The target, DipZ thioredoxin-like C-terminal domain-containing protein: MEQAAGGQQDISPETYLGYMRAENFASGQAVNDTPTHYRAPATLALNDWGLNGRWTVGPESATLNAGGGHIVYRFHGRDLHLVLGPSKDGKPVRFRVTLDGKAPGDAHGTDVSPGGEGTVNEQRLYQLIRQRDSGDEYTFDIEFLDAGVSAYAFTFG

The starting minibinder, 93 residues long: GVEEFKKYLKKQSGPIQVFFLIAYNKLASFIEDNKGIKGSEKYKKLAKKLKKRLEKDYEKFLKDIKKNYSEKDVENAKEMKDLFFKLFDELVQ

Here is the predicted structure of the unmutated complex.
């Protein structure tokens, strides 16, 4: 059991997915600059994150090599943002977000439908979750349906 | 203004772009969250506090850039810093 609740908890920290600044990566050792199949553990500690699927972890980002990859993060915060960029060929990358396995509903961010769907069509910060307050911890899961996305950093509010 | 800042930001290398996307989001959130008190002394104090926090974040970021990236990247980061804080001052007035 990870310390998911109890006393005062701070908002989750900014978290970088590239190997130069990554912390709390729970999918084993990154194999730098090499397409590698990653798996995240079934249970994440607060502020840990992981990858599922075939990703290349570079110095500043993780890039998805095959569709159906996931990024997972156990977080605490009102807002969850992720800096994402589309594939190099410019094609949009579709995604689906869940919180604890369910569509975000009223907690959806401005870049996501209540059903959890959205698209990466330019490199920018995407507001994926926006809760009423910084309530409970959740496991955030984003599935990218299409290959080629690059993910750079989480921020929380 | 904002559109010119975003245009220059899109041309930057990944770490510079990521840092200033995050910084801009903090500024934009501040403005929206405090729009009801804009112009007040409280607003000015809060804006000054945010600015100092972002300057501190930038200095840490600059140290990381100097260790791991080219001198050109360092120069670009300093240029973006000047543009960002100019925009900061324009937007919180």
């Amino acid at each position: 059991m990870e310390q998911a609740a109890g006393g005062q908890q701070d908002i989750s920290p900014e978290t970088y997915l590239g190997y130069m600044r990554a912390e709390n990566f729970a999918s084993g050792q990154a194999v730098n600059d090499t397409p590698t199949h990653y798996r995240a553990p079934a249970t994440l500690a607060l502020n840990d994150w992981g990858l599922n699927g075939r990703w290349t972890v570079g110095p500043e980002s993780a890039t998805l090599n095959a569709g159906g990859g996931h990024i997972v993060y156990r977080f605490h915060g009102r807002d969850l943002h992720l800096v994402l960029g589309p594939s190099k060929d410019g094609k949009p990358v579709r995604f689906r977000v869940t919180l604890d396995g369910k569509a975000p509903g009223d907690a959806h961010g401005t870049d996501v439908s209540p059903g959890g769907e959205g698209t990466v069509n330019e490199q920018r910060l995407y507001q994926l979750i926006r809760q009423r307050d910084s309530g409970d911890e959740y496991t955030f899961d984003i599935e990218f349906l299409d290959a080629g996305v690059s993910a750079y950093a989480f921020t929380f509010g | 203004g904002v559109e010119e800042f975003k245009k220059y930001l899109k041309k930057q290398s990944g770490p510079i772009q990521v840092f200033f996307l995050i910084a801009y989001n903090k500024l934009a959130s501040f403005i929206e969250d405090n729009k009801g008190i804009k112009g007040s002394e409280k607003y000015k104090k809060l804006a000054k506090k945010l600015k100092k926090r972002l300057e501190k974040d930038y200095e840490k970021f600059l140290k990381d850039i100097k260790k791991n990236y080219s001198e050109k990247d360092v120069e670009n980061a300093k240029e973006m810093k000047d543009l960002f804080f100019k925009l900061f001052d324009e937007l919180v007035q």

The target site spans strand residues, including Val83, Arg124, Leu125, Tyr152 and Thr155, and loop residues, including Glu14, Met20, Arg21, Glu60 and Gln123. The binder meets it mainly with helix 2. All structures and binding outcomes here are computed estimates, not measurements.

## Step 1: position 14

Q: Is the Gly14Lys variant predicted to be the better binder?

A: Yes, far better, and it becomes the running best. Gly14, in helix 2, has no steady contact. Lysine hydrogen-bonds to target Gln123 and packs against it and Tyr152, although binder Gln17 stops packing there. The long side chain probably fills unused space.

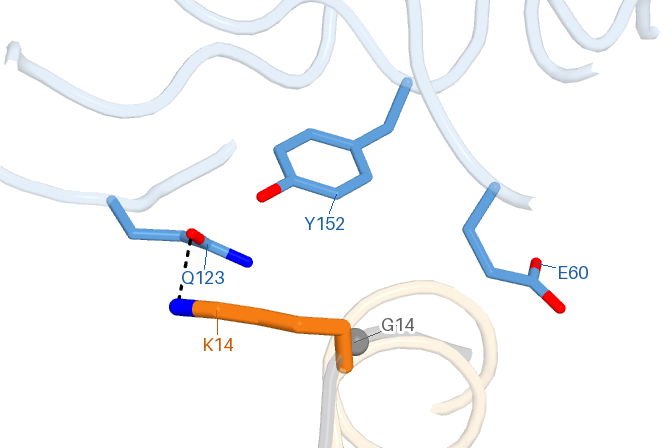
Gly14Lys near target Glu60, Gln123 and Tyr152, with the old residue gray, the new orange and the target blue. Throughout, dashed lines are the polar contacts of just the one model drawn; only those that persist from model to model count as bonds in the text.

## Step 2: positions 14, 18 and 69

Q: Would dropping the Lys14Leu, Val18Trp and Tyr69Trp variant mean missing a better binder?

A: No, predicted binding declines sharply. The variant has no reliable placement, so its contacts are unknown. In the running best, Lys14 and Val18 both touch target Tyr152, while loop residue Tyr69 meets target Met20 and Glu60. Tryptophan may be too bulky, but no single change can be blamed.

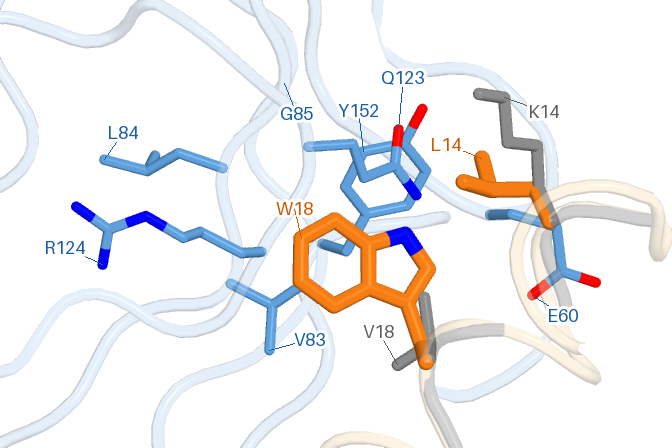
Val18Trp and Lys14Leu, overlaid on the earlier pose, near target Val83, Gln123 and Tyr152.

## Step 3: positions 24, 25 and 86

Q: Would Tyr24Leu, Asn25His and Lys86Glu together be a gain or a loss?

A: A predicted loss. In helix 2, His25 keeps Asn25's packing on target Leu125 but trades a hydrogen bond to Gln127 for bonding and packing with His81. Positions 24 and 86 make no steady contact before or after. Binder Ile22 gains contact with target Val83, but binder Asp57 nears the similarly charged target Glu14. The causes cannot be separated.

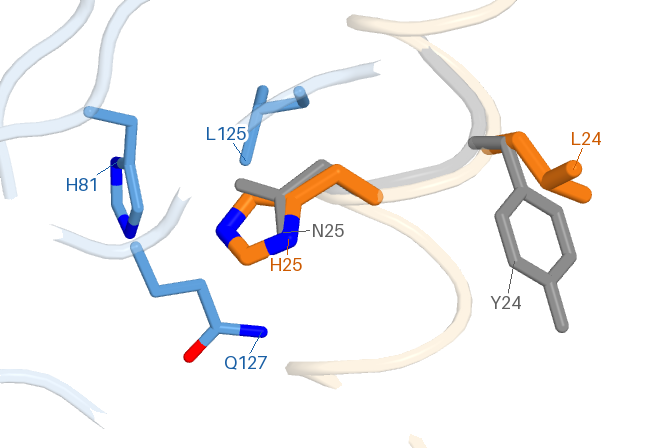
Asn25His and Tyr24Leu near target His81, Leu125 and Gln127.

## Step 4: position 26

Q: Lys26Met: keep or toss?

A: Toss; modelled binding worsens. Lys26, in helix 2, forms a salt bridge with target Glu14. Methionine is similarly long but uncharged and finds no steady contact, suggesting that the charge matters.

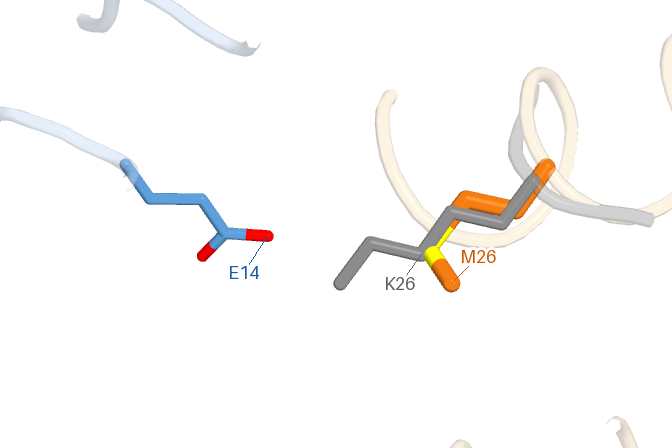
Lys26Met near target Glu14.

## Step 5: position 15

Q: Is Pro15Lys predicted to bind better?

A: No, comparably, so it is not adopted. Like the proline, lysine packs on target Glu60 from early in helix 2. It adds a salt bridge there, and binder Lys10 gains one with target Glu122. However, Lys15 also approaches the positive target Arg21, so attraction and repulsion may cancel.

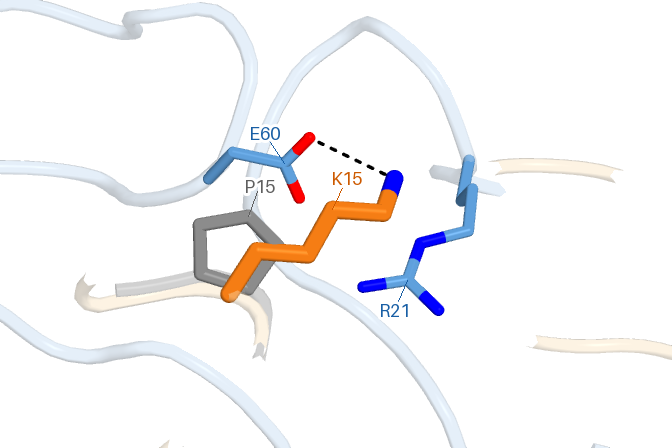
Pro15Lys near target Arg21 and Glu60.

## Step 6: position 61

Q: Would passing over Phe61Lys mean missing a better binder?

A: Yes, it is expected to bind better and becomes the running best. Phe61, in helix 3, only grazes target Arg21. Lysine puts a like charge near that arginine, which hardly explains a gain. The benefit may be indirect, since binder Asp64 now forms a salt bridge with Arg21.

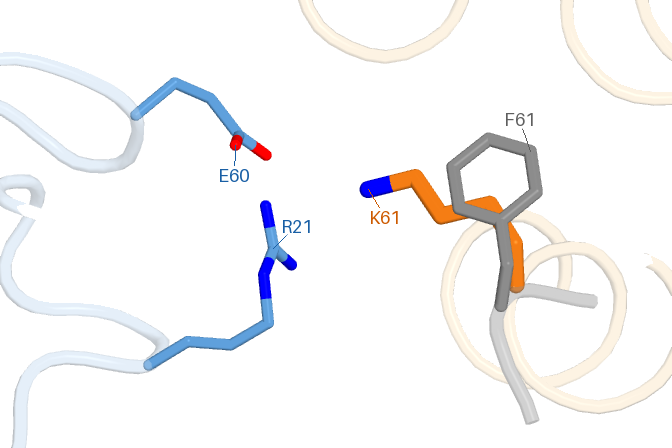
Phe61Lys near target Arg21 and Glu60.

## Step 7: positions 15, 21 and 26

Q: Are Pro15Leu, Leu21Val and Lys26Arg together a gain or a loss?

A: A large predicted loss. No trustworthy pose emerges. Beforehand, Pro15 brushes target Glu60, Leu21 packs on target Arg124, and Lys26 pairs with target Glu14. Arginine preserves the charge, while valine shortens a packing side chain, making Leu21Val a plausible but unproven cause.

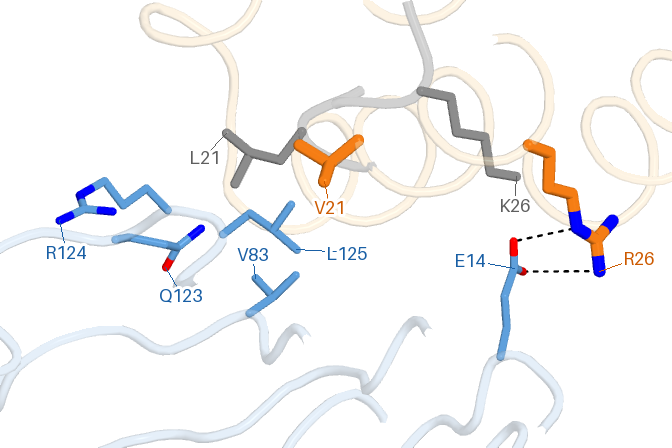
Leu21Val and Lys26Arg near target Glu14, Arg124 and Leu125.

## Step 8: position 22

Q: Ile22Asn: keep or toss?

A: Toss; computed binding is far worse. Ile22, in helix 2, packs on target Val83 and Thr155. Asparagine keeps only Thr155, adding a hydrogen bond, and the binder shifts. Binder Val18 moves from target Tyr152 to Glu14 and Tyr16, Leu21 loses target Arg124, and Lys26 loses its salt bridge. A nonpolar side chain here appears to hold the helix in place.

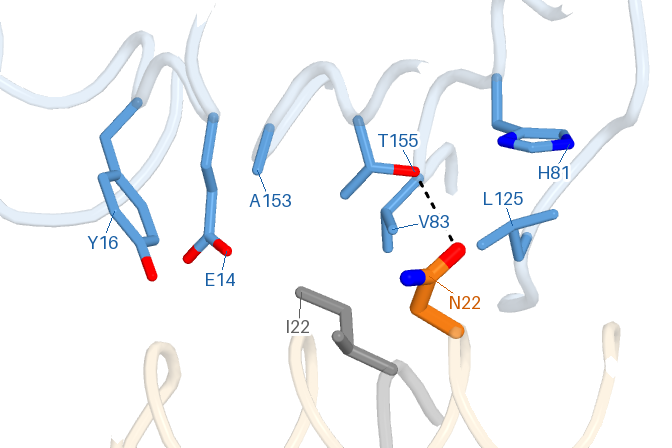
Ile22Asn near target Val83, Ala153 and Thr155.

## Step 9: position 41

Q: Is Glu41Lys predicted to make the better binder?

A: No, about the same, and Glu41 stays. Neither side chain at this helix 3 position steadily touches the target, which probably explains why reversing the charge matters so little.

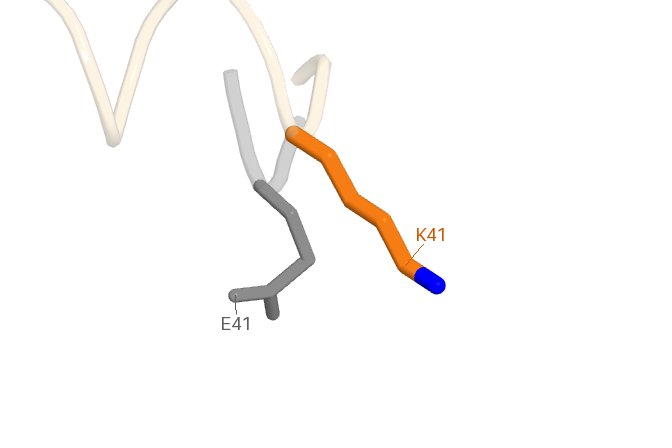
Glu41Lys, with no target residue close enough to draw.

## Step 10: positions 15, 61 and 64

Q: Would leaving out the Pro15Ile, Lys61Phe and Asp64Leu variant mean missing a better binder?

A: Yes, predicted binding improves, and all three enter the running best. Ile15 packs on target Glu60, which proline only brushed. The restored Phe61 has no steady contact but removes a positive charge beside target Arg21. Leu64 gives up aspartate's salt bridge with Arg21, escapes its like-charge approach to Glu60, and packs on target Met20 and Arg21. More packing and less repulsion may explain the gain, though the credit cannot be divided.

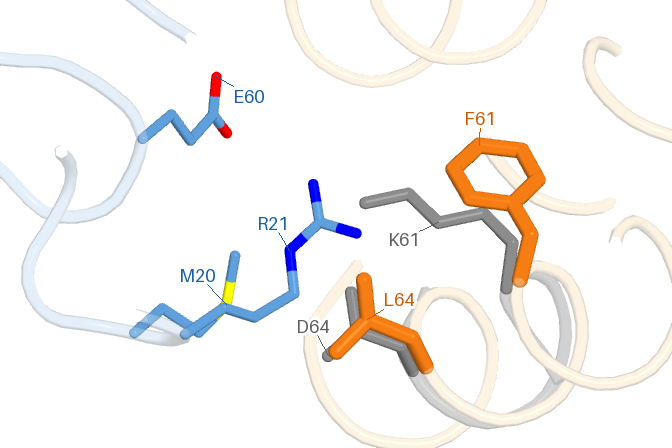
Asp64Leu and Lys61Phe near target Met20, Arg21 and Glu60.

## Step 11: position 18

Q: Would Val18Ala be a gain or a loss?

A: A large loss in the model. Alanine still touches target Tyr152, as valine does. Binder Lys14 gains a backbone hydrogen bond with target Gln123, while binder Asp33 loses its salt bridge to target Arg78. These contacts hardly explain the drop; valine's extra methyl groups may fill the space better.

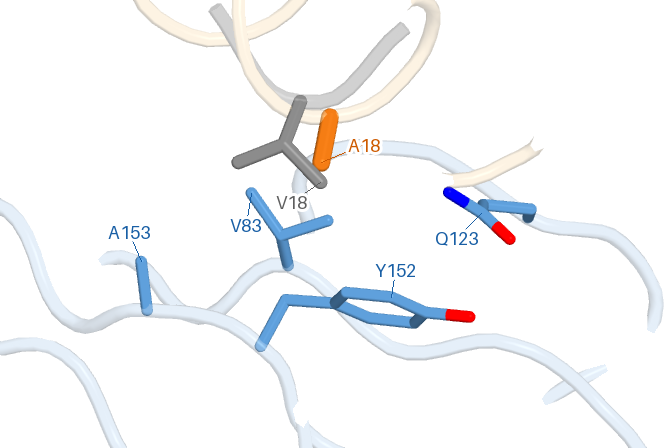
Val18Ala near target Val83, Tyr152 and Ala153.

## Step 12: positions 14, 17 and 64

Q: Lys14Tyr, Gln17Asn and Leu64Lys together: keep or toss?

A: Toss; predicted binding worsens greatly. Tyr14 keeps target Tyr152 and adds Gln123, while Asn17 hydrogen-bonds to Gln123, which Gln17 only skimmed. Lys64 forms a salt bridge with target Glu60 but loses Met20 and lies against the positive Arg21. Binder Ile22 loses target Val83, and Tyr69 stops packing on Met20 and Glu60. Lost packing may outweigh the new bonds, though no change is isolated.

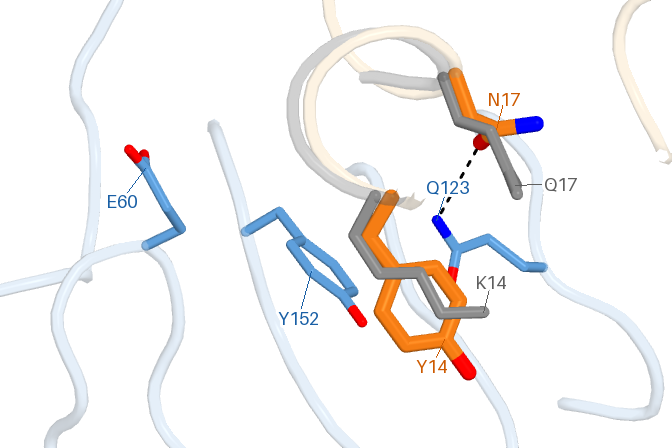
Lys14Tyr and Gln17Asn near target Glu60, Gln123 and Tyr152.

## Step 13: position 33

Q: Is the Asp33Ser variant predicted to bind better?

A: No, comparably, and Asp33 stays. This helix 2 aspartate forms salt bridges with target Arg78 and Arg130, whereas serine has no steady contact. The bridges apparently add little, perhaps because water competes for the charges.

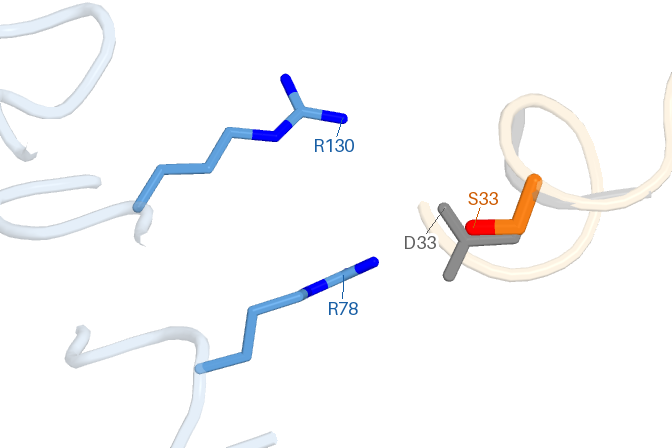
Asp33Ser near target Arg78 and Arg130.

## Step 14: position 21

Q: Would dropping Leu21Ala mean missing a better binder?

A: No, modelled binding falls steeply. Leu21 packs on target Arg124, whose side chain offers a hydrocarbon stretch. Alanine loses that contact and only grazes target Leu125. Leucine's reach seems important, which also fits the valine-containing variant in step 7.

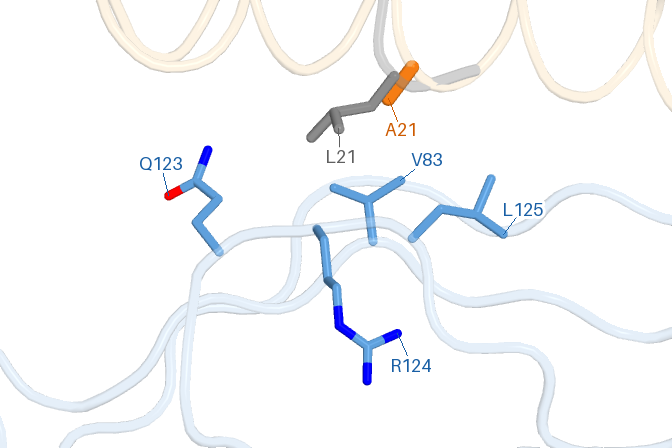
Leu21Ala near target Val83, Arg124 and Leu125.

## Step 15: position 68

Q: Is Asn68Arg a gain or a loss?

A: Neither, by prediction, so Asn68 stays. Both side chains pack on target Met20 from helix 3, and arginine's charge finds no partner.

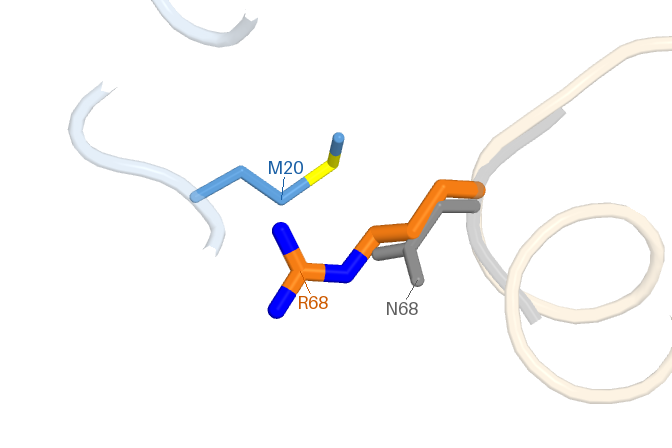
Asn68Arg near target Met20.

## The resulting design

The overall best comes from step 10 and carries Gly14Lys, Pro15Ile and Asp64Leu, with position 61 back to phenylalanine. It is predicted to bind far better than the start, with a confidently modelled interface.

Its sequence: GVEEFKKYLKKQSKIIQVFFLIAYNKLASFIEDNKGIKGSEKYKKLAKKLKKRLEKDYEKFLKLIKKNYSEKDVENAKEMKDLFFKLFDELVQ

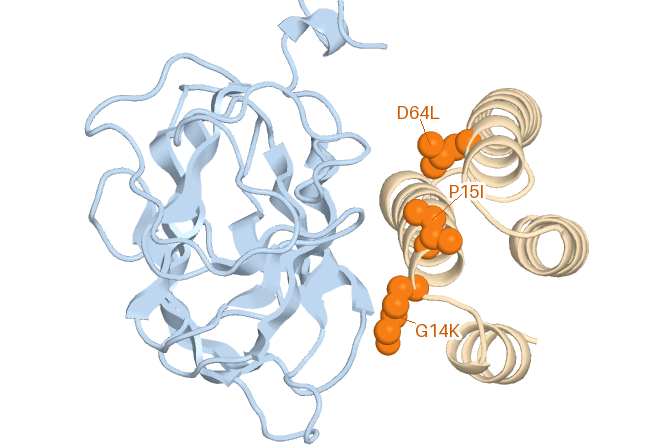
The whole final complex, with the target pale blue, the binder pale orange and side chains that differ from the start as orange spheres.

## What the target wants

The predictions favor a nonpolar face on binder helix 2: Val18 against target Tyr152, Leu21 against Arg124, and Ile22 against Val83 and Thr155. Around it, they favor a long lysine at 14 reaching target Tyr152 and a positive charge at 26 for target Glu14. With support only from combined changes, they also favor Ile15 and Leu64 against the target's Met20, Arg21 and Glu60 patch, and retaining Asn25 and Tyr69.

They argue against shrinking binder positions 18 or 21, making 22 polar, or trading packing for extra polar bonds. The changes tried at 33, 41 and 68 make little predicted difference.